Trp71 is the residue to look at first on this target: a broad aromatic side chain in a helical stretch, with Pro74 and Leu75 close by. The target is a STAS domain-containing protein from Sphingomonadaceae. Across from Trp71 lies a second helical stretch, Pro46 to Ser55, mostly small or greasy residues with one polar exception, Gln50. The loops add His43 and, at the far end, Asp79.

Target sequence: MPIRLFKRKAVLSGEVDVETAETLHAWLIEAPGRTIDLGGCTHIHPACVQVVLASGAPVLALPADADLHGWLAPLFSPD

The binder is an antibody Fv. H: marks its heavy chain and L: its light chain, each numbered sequentially along the chain shown; residues without a prefix belong to the target.

Starting design: VH: QVQLQQSGAELARPGASVKLSCKATGYTSEVSMMQWVKQRPGQGMEWIGAIFPQFGTARYTQKFKGKATLTADKSSSTAFMQLRSLASEDSAVYYCARVVLTEGSIRFEYWGQGTTLTVSS VL: QAVVTQESALTTSPGETVTLTCRSSTGAVAEGYIANWVQEKPDHLFTGLIGGTNNRVPGVPARFSGSLIGDKAALTITGAQTEDEAIYFCALLRNARFVFGGGTKLTVL

Here is the predicted structure of the unmutated complex.
């Protein structure tokens, strides 16, 4: 499953597509204080990256794949 | 092909506010954000922040929080930057620029022509 | 916040290979940065060249390439042309924020 929604955390895994971005966006605007785990992603559509960026939600984990990590770390790593 | 058309030059007095605009024309399916950049002679280029027009949210460099407010109107494909409490250091050329997100890449593509703001007493 | 440093000026000749560099005061560019390169031609004409450190913007001539060299980002122009005379800015992305270098003025004689 590309996304699993818990009360306060979304876990994304595998190939994350544009439909997943719509689901994630709807979930994020539903309540504040939510967090995101990207550690299981093997691919992530730019629309989903934009949803996460625009939300300001903390990103708890990044993919281990070097190319994905290199792309996402400059966007989501904490200061 | 996208084109960015910025509003015309502004002359303002200290303490005033101005609102600059950046209209995007042309179609693309790419995921993008509008960036704002300040350029002063001898000061280089400063990134002000970004607006996500789809969501209406904005991100700012700390220096520009309280100084700049970024907004967007999706129906007109126009982004706006309001600068408040103008001072001489706000005199600059202000650019909007489109940043595109693609798989594995984040890049500047198109830039507006710039808007010159002059703040004088 | 990082200070991004570029050569202030470089001179080359048509047909030569020239490399511009971009360094962060807070660490190696390979460690948590993405580099962008932007060209400014006369009359404030700005054009994106390279994003994602090594990805050419569509339509940019193949003579422009981006890479990492040691701790720095690099823009290489292989076979410079007179029309490449311009100012080249590096913008480093970290923490979802860009920081620009001071720009390199490239003269092509």
């Amino acid at each position: 499953m590309p996304i699993r929604l818990f009360k306060r955390k979304a876990v994304l895994s595998g190939e994350v597509d544009v439909e997943t971005a719509e689901t994630l966006h709807a979930w994020l605007i539903e309540a504040p204080g939510r967090t995101i785990d990207l550690g299981g992603c093997t691919h992530i559509h730019p629309a989903c990256v934009q949803v996460v960026l625009a939300s300001g939600a903390p990103v708890l984990a990044l993919p281990a794949d070097a190319d994905l990590h290199g792309w996402l770390a400059p966007l989501f790593s904490p200061d | 092909q996208v084109q960015l058309q910025q509003s015309g030059a502004e002359l303002a007095r200290p303490g005033a506010s101005v609102k600059l605009s950046c209209k995007a024309t042309g179609y693309t399916s790419e995921v993008s954000m509008m960036q704002w950049v300040k350029q002063r002679p001898g000061q280089g280029m400063e990134w002000i922040g970004a607006i996500f027009p789809q969501f209406g949210t904005a991100r700012y460099t700390q220096k520009f929080k309280g100084k700049a407010t970024l907004t967007a109107d999706k129906s007109s494909s126009t982004a706006f930057m309001q600068l408040r409490s103008l001072a001489s250091e706000d005199s600059a050329v202000y650019y909007c620029a489109r940043v595109v997100l693609t798989e594995g890449s984040i890049r500047f593509e198109y830039w507006g022509q710039g808007t010159t703001l002059t703040v004088s007493s | 916040q990082a200070v991004v440093t570029q050569e202030s000026a470089l001179t080359t000749s048509p047909g030569e290979t020239v490399t511009l560099t971009c360094r962060s005061s807070t660490g190696a560019v390979a460690e948590g940065y993405i580099a962008n390169w932007v060209q400014e031609k006369p009359d404030h004409l700005f054009t994106g060249l390279i994003g994602g450190t090594n990805n050419r913007v569509p339509g940019v001539p193949a003579r422009f390439s981006g890479s990492l060299i040691g701790d720095k980002a690099a823009l290489t122009i292989t076979g410079a042309q007179t029309e490449d005379e311009a100012i080249y800015f590096c913008a480093l992305l970290r923490n979802a924020r860009f920081v620009f270098g001071g720009g390199t003025k490239l003269t092509v004689l």

In this design H:Val31, H:Phe52, H:Phe55 and H:Leu101 cover the helix around Gln50, H:Glu103 hydrogen-bonds to His43, and L:Ile34 rests on Trp71 and Pro74. All structures and binding effects here, however plausible, are computed predictions, not measurements.

There is reason to expect that H:E30T + H:S32G + H:G104Y + L:G32Y makes binding to the target stronger, so all four edits are kept. The clearest change is in CDR-H3, where H:Gly104 only grazes Trp71 and H:Tyr104 lies against Asp67, Leu68 and Trp71. H:Gly32 keeps the backbone hydrogen bond to Gln50 that H:Ser32 makes, H:Thr30 touches nothing steadily, and L:Tyr32 stays marginal at Pro74. The added aromatic surface beside Trp71 probably helps, though the four edits are not separated.

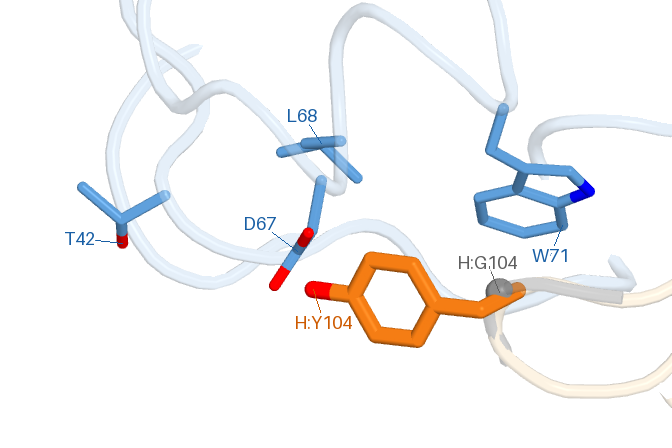
H:G104Y near the target's Asp67, Leu68 and Trp71, with the old side chain in gray, the new one in orange and the target's residues in blue. Throughout, dashed lines are the polar contacts of just the one model drawn; a bond that most other predictions lack is treated as absent in the text.

H:T102G + L:E31G — call: better, as a prediction, and both edits carry forward. H:102, in CDR-H3, sits at the edge of Pro46 and Trp71 with either residue. L:31, in CDR-L1, goes from no steady contact as Glu to a light touch on Ala73 and Pro74 as Gly. Removing a negative charge near these nonpolar residues may help, but the contacts change too little to explain the gain.

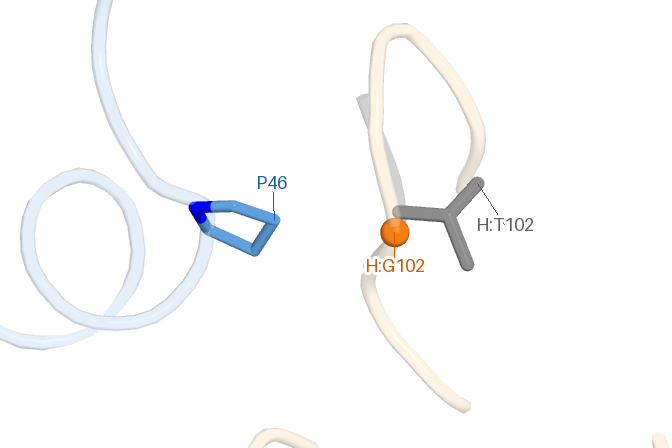
H:T102G beside the target's Pro46.

The short version for H:R59K + L:N95F: likely worse binding, so the best design so far stands. In CDR-H2, the H:Arg59 side chain hydrogen-bonds to the backbone of Leu53 and Ala54; H:Lys59 keeps only the Ala54 bond. In CDR-L3, the L:Asn95 side chain bonds to Asp79 and the backbone of Ser77. L:Phe95 gives up both, packing instead on Leu75, Phe76, Ser77 and Asp79, while its backbone pairing with Pro74 survives. A plausible reason is that phenylalanine cannot replace the lost polar bonds.

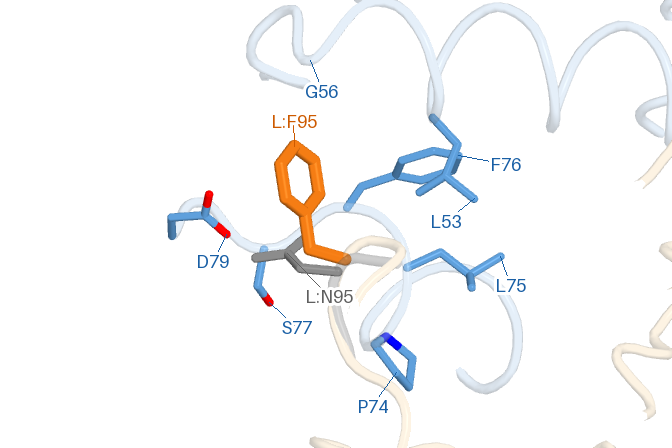
L:N95F among the target's Pro74, Leu75, Ser77 and Asp79.

H:V31M + H:G32L + H:F52L + H:S105Q is predicted to make binding much weaker, and none of it is kept. H:Val31 covers Pro46, Ala47 and Gln50, but H:Met31 holds only Gln50. H:Leu32 loses the backbone hydrogen bond to Gln50, and H:Leu52 keeps Ala54 but not Gln50 or Leu53. H:Gln105 stays marginal at Trp71, as H:Ser105 is. Elsewhere, L:Ile34 comes off Trp71. The bulkier side chains in CDR-H1 may disturb the fit against the helix, but four edits together leave the blame shared.

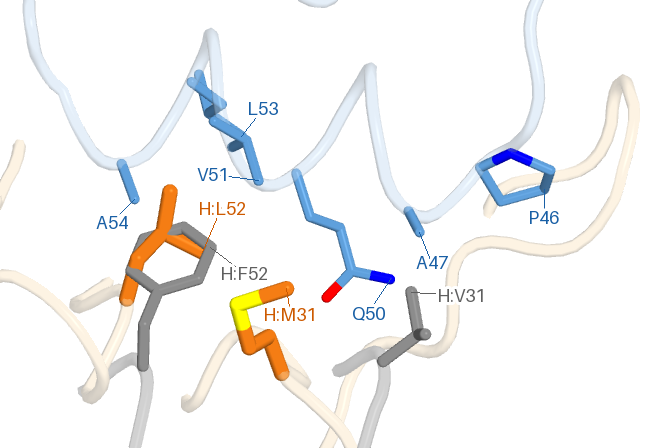
H:V31M and H:F52L over the target's Pro46, Ala47, Gln50 and Ala54.

H:F52L + H:G102D renders the binder less potent at binding the target, according to the model, and the best design so far is unchanged. H:Leu52 still meets Gln50 and Ala54, trading Leu53 for Val51. Its neighbor H:Phe55 leaves Gln50 and Ala54 and turns toward Glu22, and H:Arg59 loses its hydrogen bond to the backbone of Ala54. H:Asp102 remains at the margin of Pro46 and Trp71, where a negative charge finds no evident partner; that may contribute.

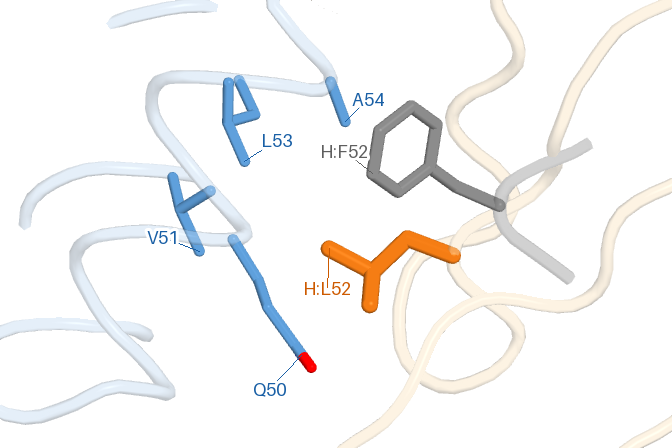
H:F52L facing the target's Gln50, Val51, Leu53 and Ala54.

What the H:Q54K + L:G31Y variant does to binding, relative to the best design so far, is essentially nothing, by prediction; neither edit is adopted. In CDR-H2, the H:Gln54 side chain hydrogen-bonds to Gln50, while H:Lys54 merely brushes it. L:Tyr31 loses the light touch that L:Gly31 has on Ala73 and Pro74. Perhaps the lost hydrogen bond is worth little, or the two edits offset each other.

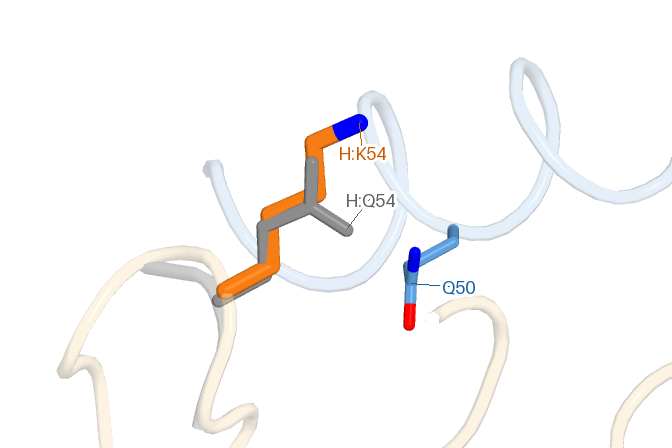
H:Q54K next to the target's Gln50.

There is reason to expect that H:L101T + H:Y104I makes binding to the target much weaker, and the design stays as it was. H:Leu101 packs on Val49 and Gln50; H:Thr101 shifts to Pro46, Val49 and Trp71. H:Ile104 keeps Trp71 but drops the Asp67 and Leu68 contacts of H:Tyr104. Nearby, H:Val31 comes away from Pro46 and Ala47, and H:Phe52 from Gln50. Even a new salt bridge from L:Arg94 to Asp79 does not rescue the mutant. Both replacements are smaller, which likely leaves the surface less well filled.

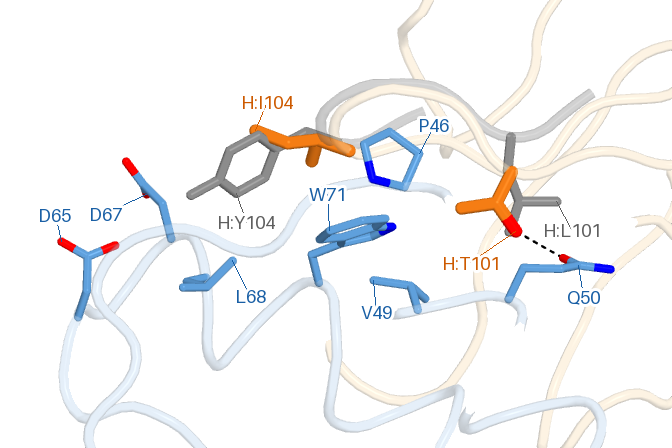
H:L101T and H:Y104I near the target's Val49, Gln50, Asp67, Leu68 and Trp71.

H:L101F + H:Y104H — call: no difference, as predicted, so neither edit is taken up. H:Phe101 keeps Val49 and Gln50 and adds Leu53. H:His104 holds the same three residues as H:Tyr104: Asp67, Leu68 and Trp71. L:Ile34 leaves Trp71, while H:Ile106 and L:Leu93 gain Leu75. Histidine is also aromatic, which may be why it is tolerated here.

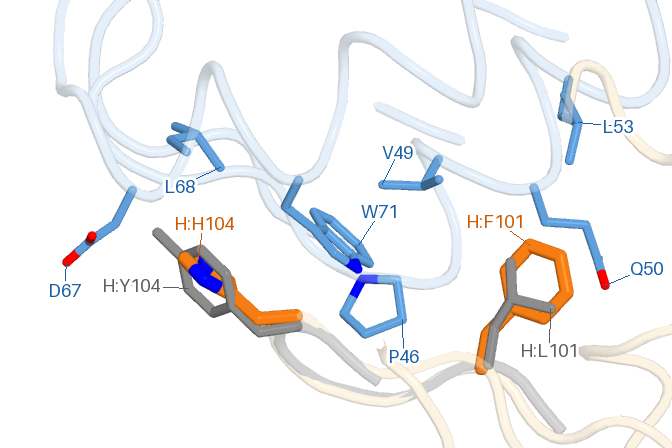
H:L101F and H:Y104H near the target's Val49, Gln50, Leu53, Leu68 and Trp71.

The short version for H:S105V + L:A96Y: likely worse binding, and the mutant is set aside. H:Val105 is as marginal at Trp71 as H:Ser105, and L:Tyr96 still packs on Leu53, as L:Ala96 does. The losses are around them: H:Arg59 drops its hydrogen bond to the backbone of Leu53, and H:Ile106 and L:Ile34 both leave Trp71. Tyrosine's much greater size may be pushing its neighbors aside.

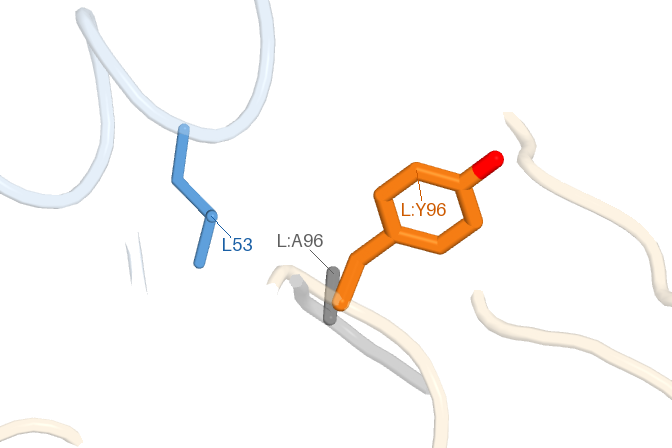
L:A96Y against the target's Leu53.

H:F52Y + H:F55Y + H:I106H + L:G31D is predicted to make binding much weaker, and the best design so far holds. Before the edits, H:Phe52 and H:Phe55 cover Gln50 and Ala54, with H:Phe55 also reaching His25 and Val51; H:Ile106 sits on Trp71. For the mutant, the model gives no reliable placement, so its new contacts cannot be read. All four edits add polarity or charge, a likely handicap on a largely nonpolar surface.

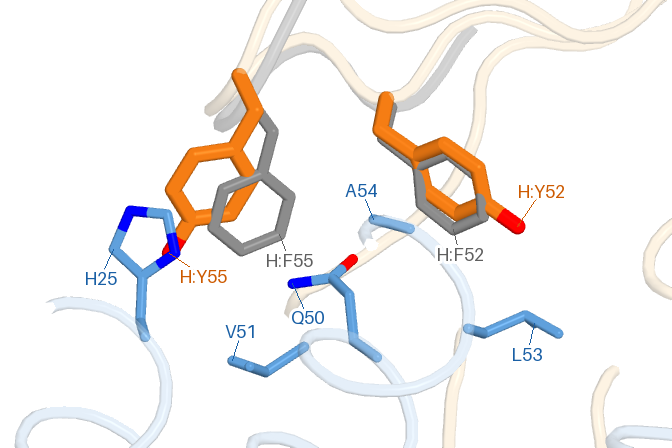
H:F52Y and H:F55Y near the target's His25, Gln50, Val51 and Ala54, with the variant laid onto the earlier design's pose.

L:N95F + L:A96I renders the binder less potent at binding the target, the prediction says, and neither edit is kept. L:Phe95 again retains the backbone pairing with Pro74 but loses the side-chain bonds to Asp79 and the backbone of Ser77, packing on Ser77 and Pro78. L:Ile96 loses Leu53, which L:Ala96 touches. H:Ile106 and L:Ile34 also leave Trp71. As before, the greasy ring probably does not repay the polar bonds.

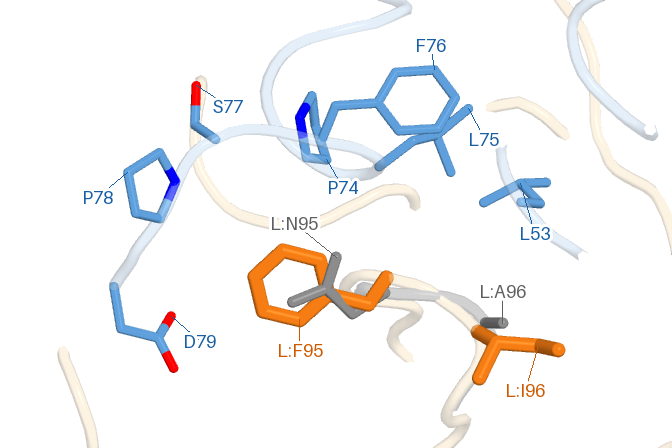
L:N95F and L:A96I near the target's Leu53, Pro74, Ser77, Pro78 and Asp79.

What the H:F52W + H:F55I variant does to binding, relative to the best design so far, is reduce it, by prediction; it is not carried forward. H:Trp52 keeps all three contacts of H:Phe52: Gln50, Leu53 and Ala54. H:Ile55 keeps Gln50 and Ala54 but loses His25 and Val51. H:Ile106 and L:Ile34 leave Trp71. The smaller, non-aromatic isoleucine is a plausible culprit, though the tryptophan is not cleared.

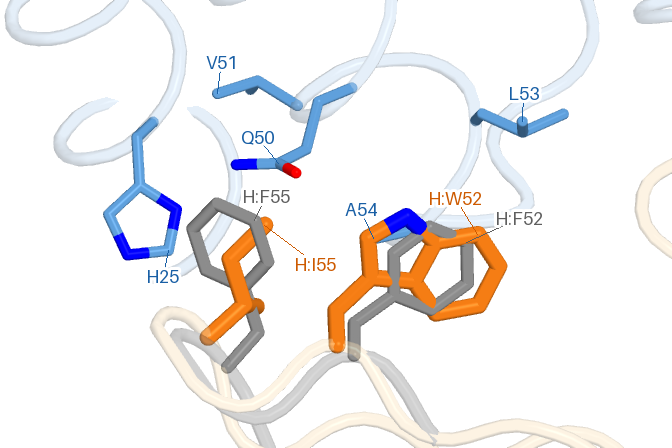
H:F52W and H:F55I near the target's His25, Gln50, Val51, Leu53 and Ala54.

There is reason to expect that H:S105E + L:L93K makes binding to the target weaker, and the design is left alone. H:Glu105 still only skims Trp71. L:Lys93 packs on Leu75, which L:Leu93 touches lightly along with Pro74. Meanwhile H:Ile106 and L:Ile34 leave Trp71, and L:Asn95 loses its bond to the backbone of Ser77. Both edits place a charge beside nonpolar residues, which is probably unfavorable.

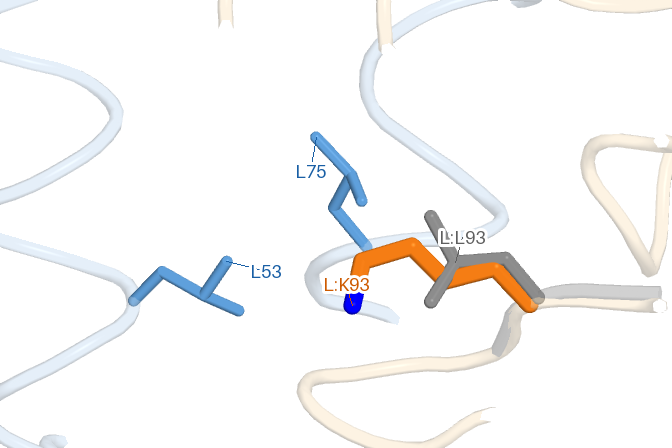
L:L93K beside the target's Leu75.

H:F52M + L:R94Y — call: worse, as a prediction, so both edits are dropped. H:Met52 retains Gln50, Leu53 and Ala54. L:Tyr94 keeps the side-chain hydrogen bond to the backbone of Pro78 and adds packing on Ser77. H:Arg59 loses its bond to the backbone of Ala54, and L:Asn95 its bond to that of Ser77. The direct contacts do not explain the drop; losing arginine's positive charge near Asp79 may matter.

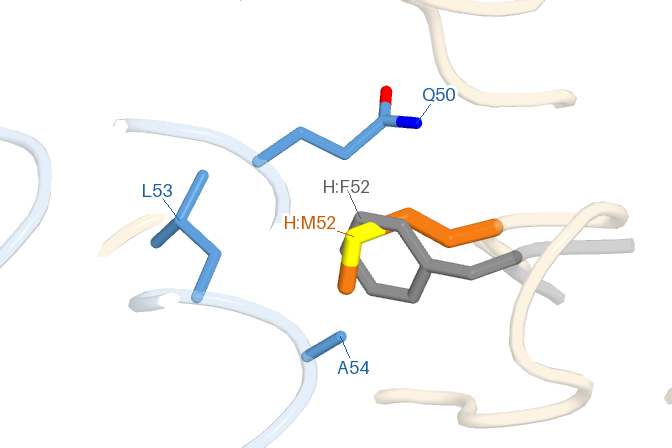
H:F52M over the target's Gln50, Leu53 and Ala54.

The short version for H:L101F + L:T53A: likely better binding, and both edits are kept. H:Phe101 holds Val49 and Gln50, as H:Leu101 does, and extends to Leu53. L:53, in CDR-L2, has no steady contact as either Thr or Ala. H:Ile106 and L:Leu93 gain Leu75, and L:Arg94 gains a bond to the backbone of Ser77. The larger phenylalanine likely covers more of the helix, but the share owed to L:T53A is unknown.

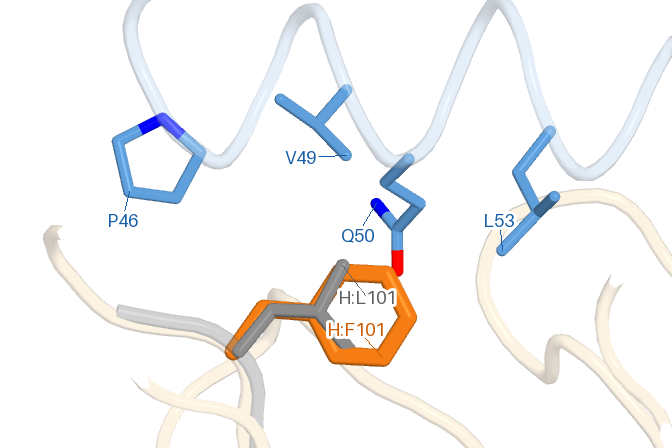
H:L101F near the target's Val49, Gln50 and Leu53.

This last mutant is the best design overall, with predicted binding far stronger than the starting design's.

Final design: VH: QVQLQQSGAELARPGASVKLSCKATGYTSTVGMMQWVKQRPGQGMEWIGAIFPQFGTARYTQKFKGKATLTADKSSSTAFMQLRSLASEDSAVYYCARVVFGEYSIRFEYWGQGTTLTVSS VL: QAVVTQESALTTSPGETVTLTCRSSTGAVAGYYIANWVQEKPDHLFTGLIGGANNRVPGVPARFSGSLIGDKAALTITGAQTEDEAIYFCALLRNARFVFGGGTKLTVL

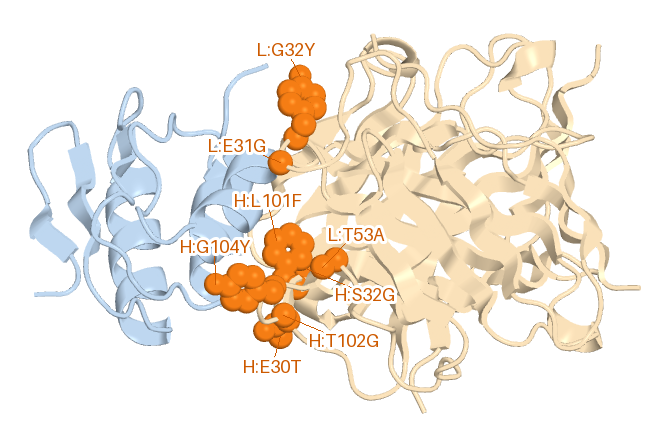
The whole final complex, with the target in pale blue, the binder in pale orange and the side chains that differ from the start as orange spheres.

What the predictions favor on this target is a greasy, aromatic heavy-chain surface with polar contacts at its edges. Keep phenylalanine at H:52 and H:55 over the Gln50 helix: every replacement tried there sits in a weaker mutant, though always in company. At H:101, choose a large nonpolar side chain; threonine appears only in a much weaker pair. At H:104, an aromatic suits Trp71, with tyrosine in the best design and histidine apparently tolerated.

Keep H:Arg59 and L:Asn95 for their hydrogen bonds, and L:Arg94 for its bonds to the backbone of Ser77 and Pro78 and its salt bridge with Asp79. L:96 seems to want a small residue, since tyrosine and isoleucine both accompany losses. H:Glu103 bonds to His43 and is untested, so leave it. Glycine looks safe at H:32 and H:102. Avoid adding charge at H:102, H:105 or L:93, or polarity at H:106. These cautions rest on combined edits, so testing each edit singly is the natural next step.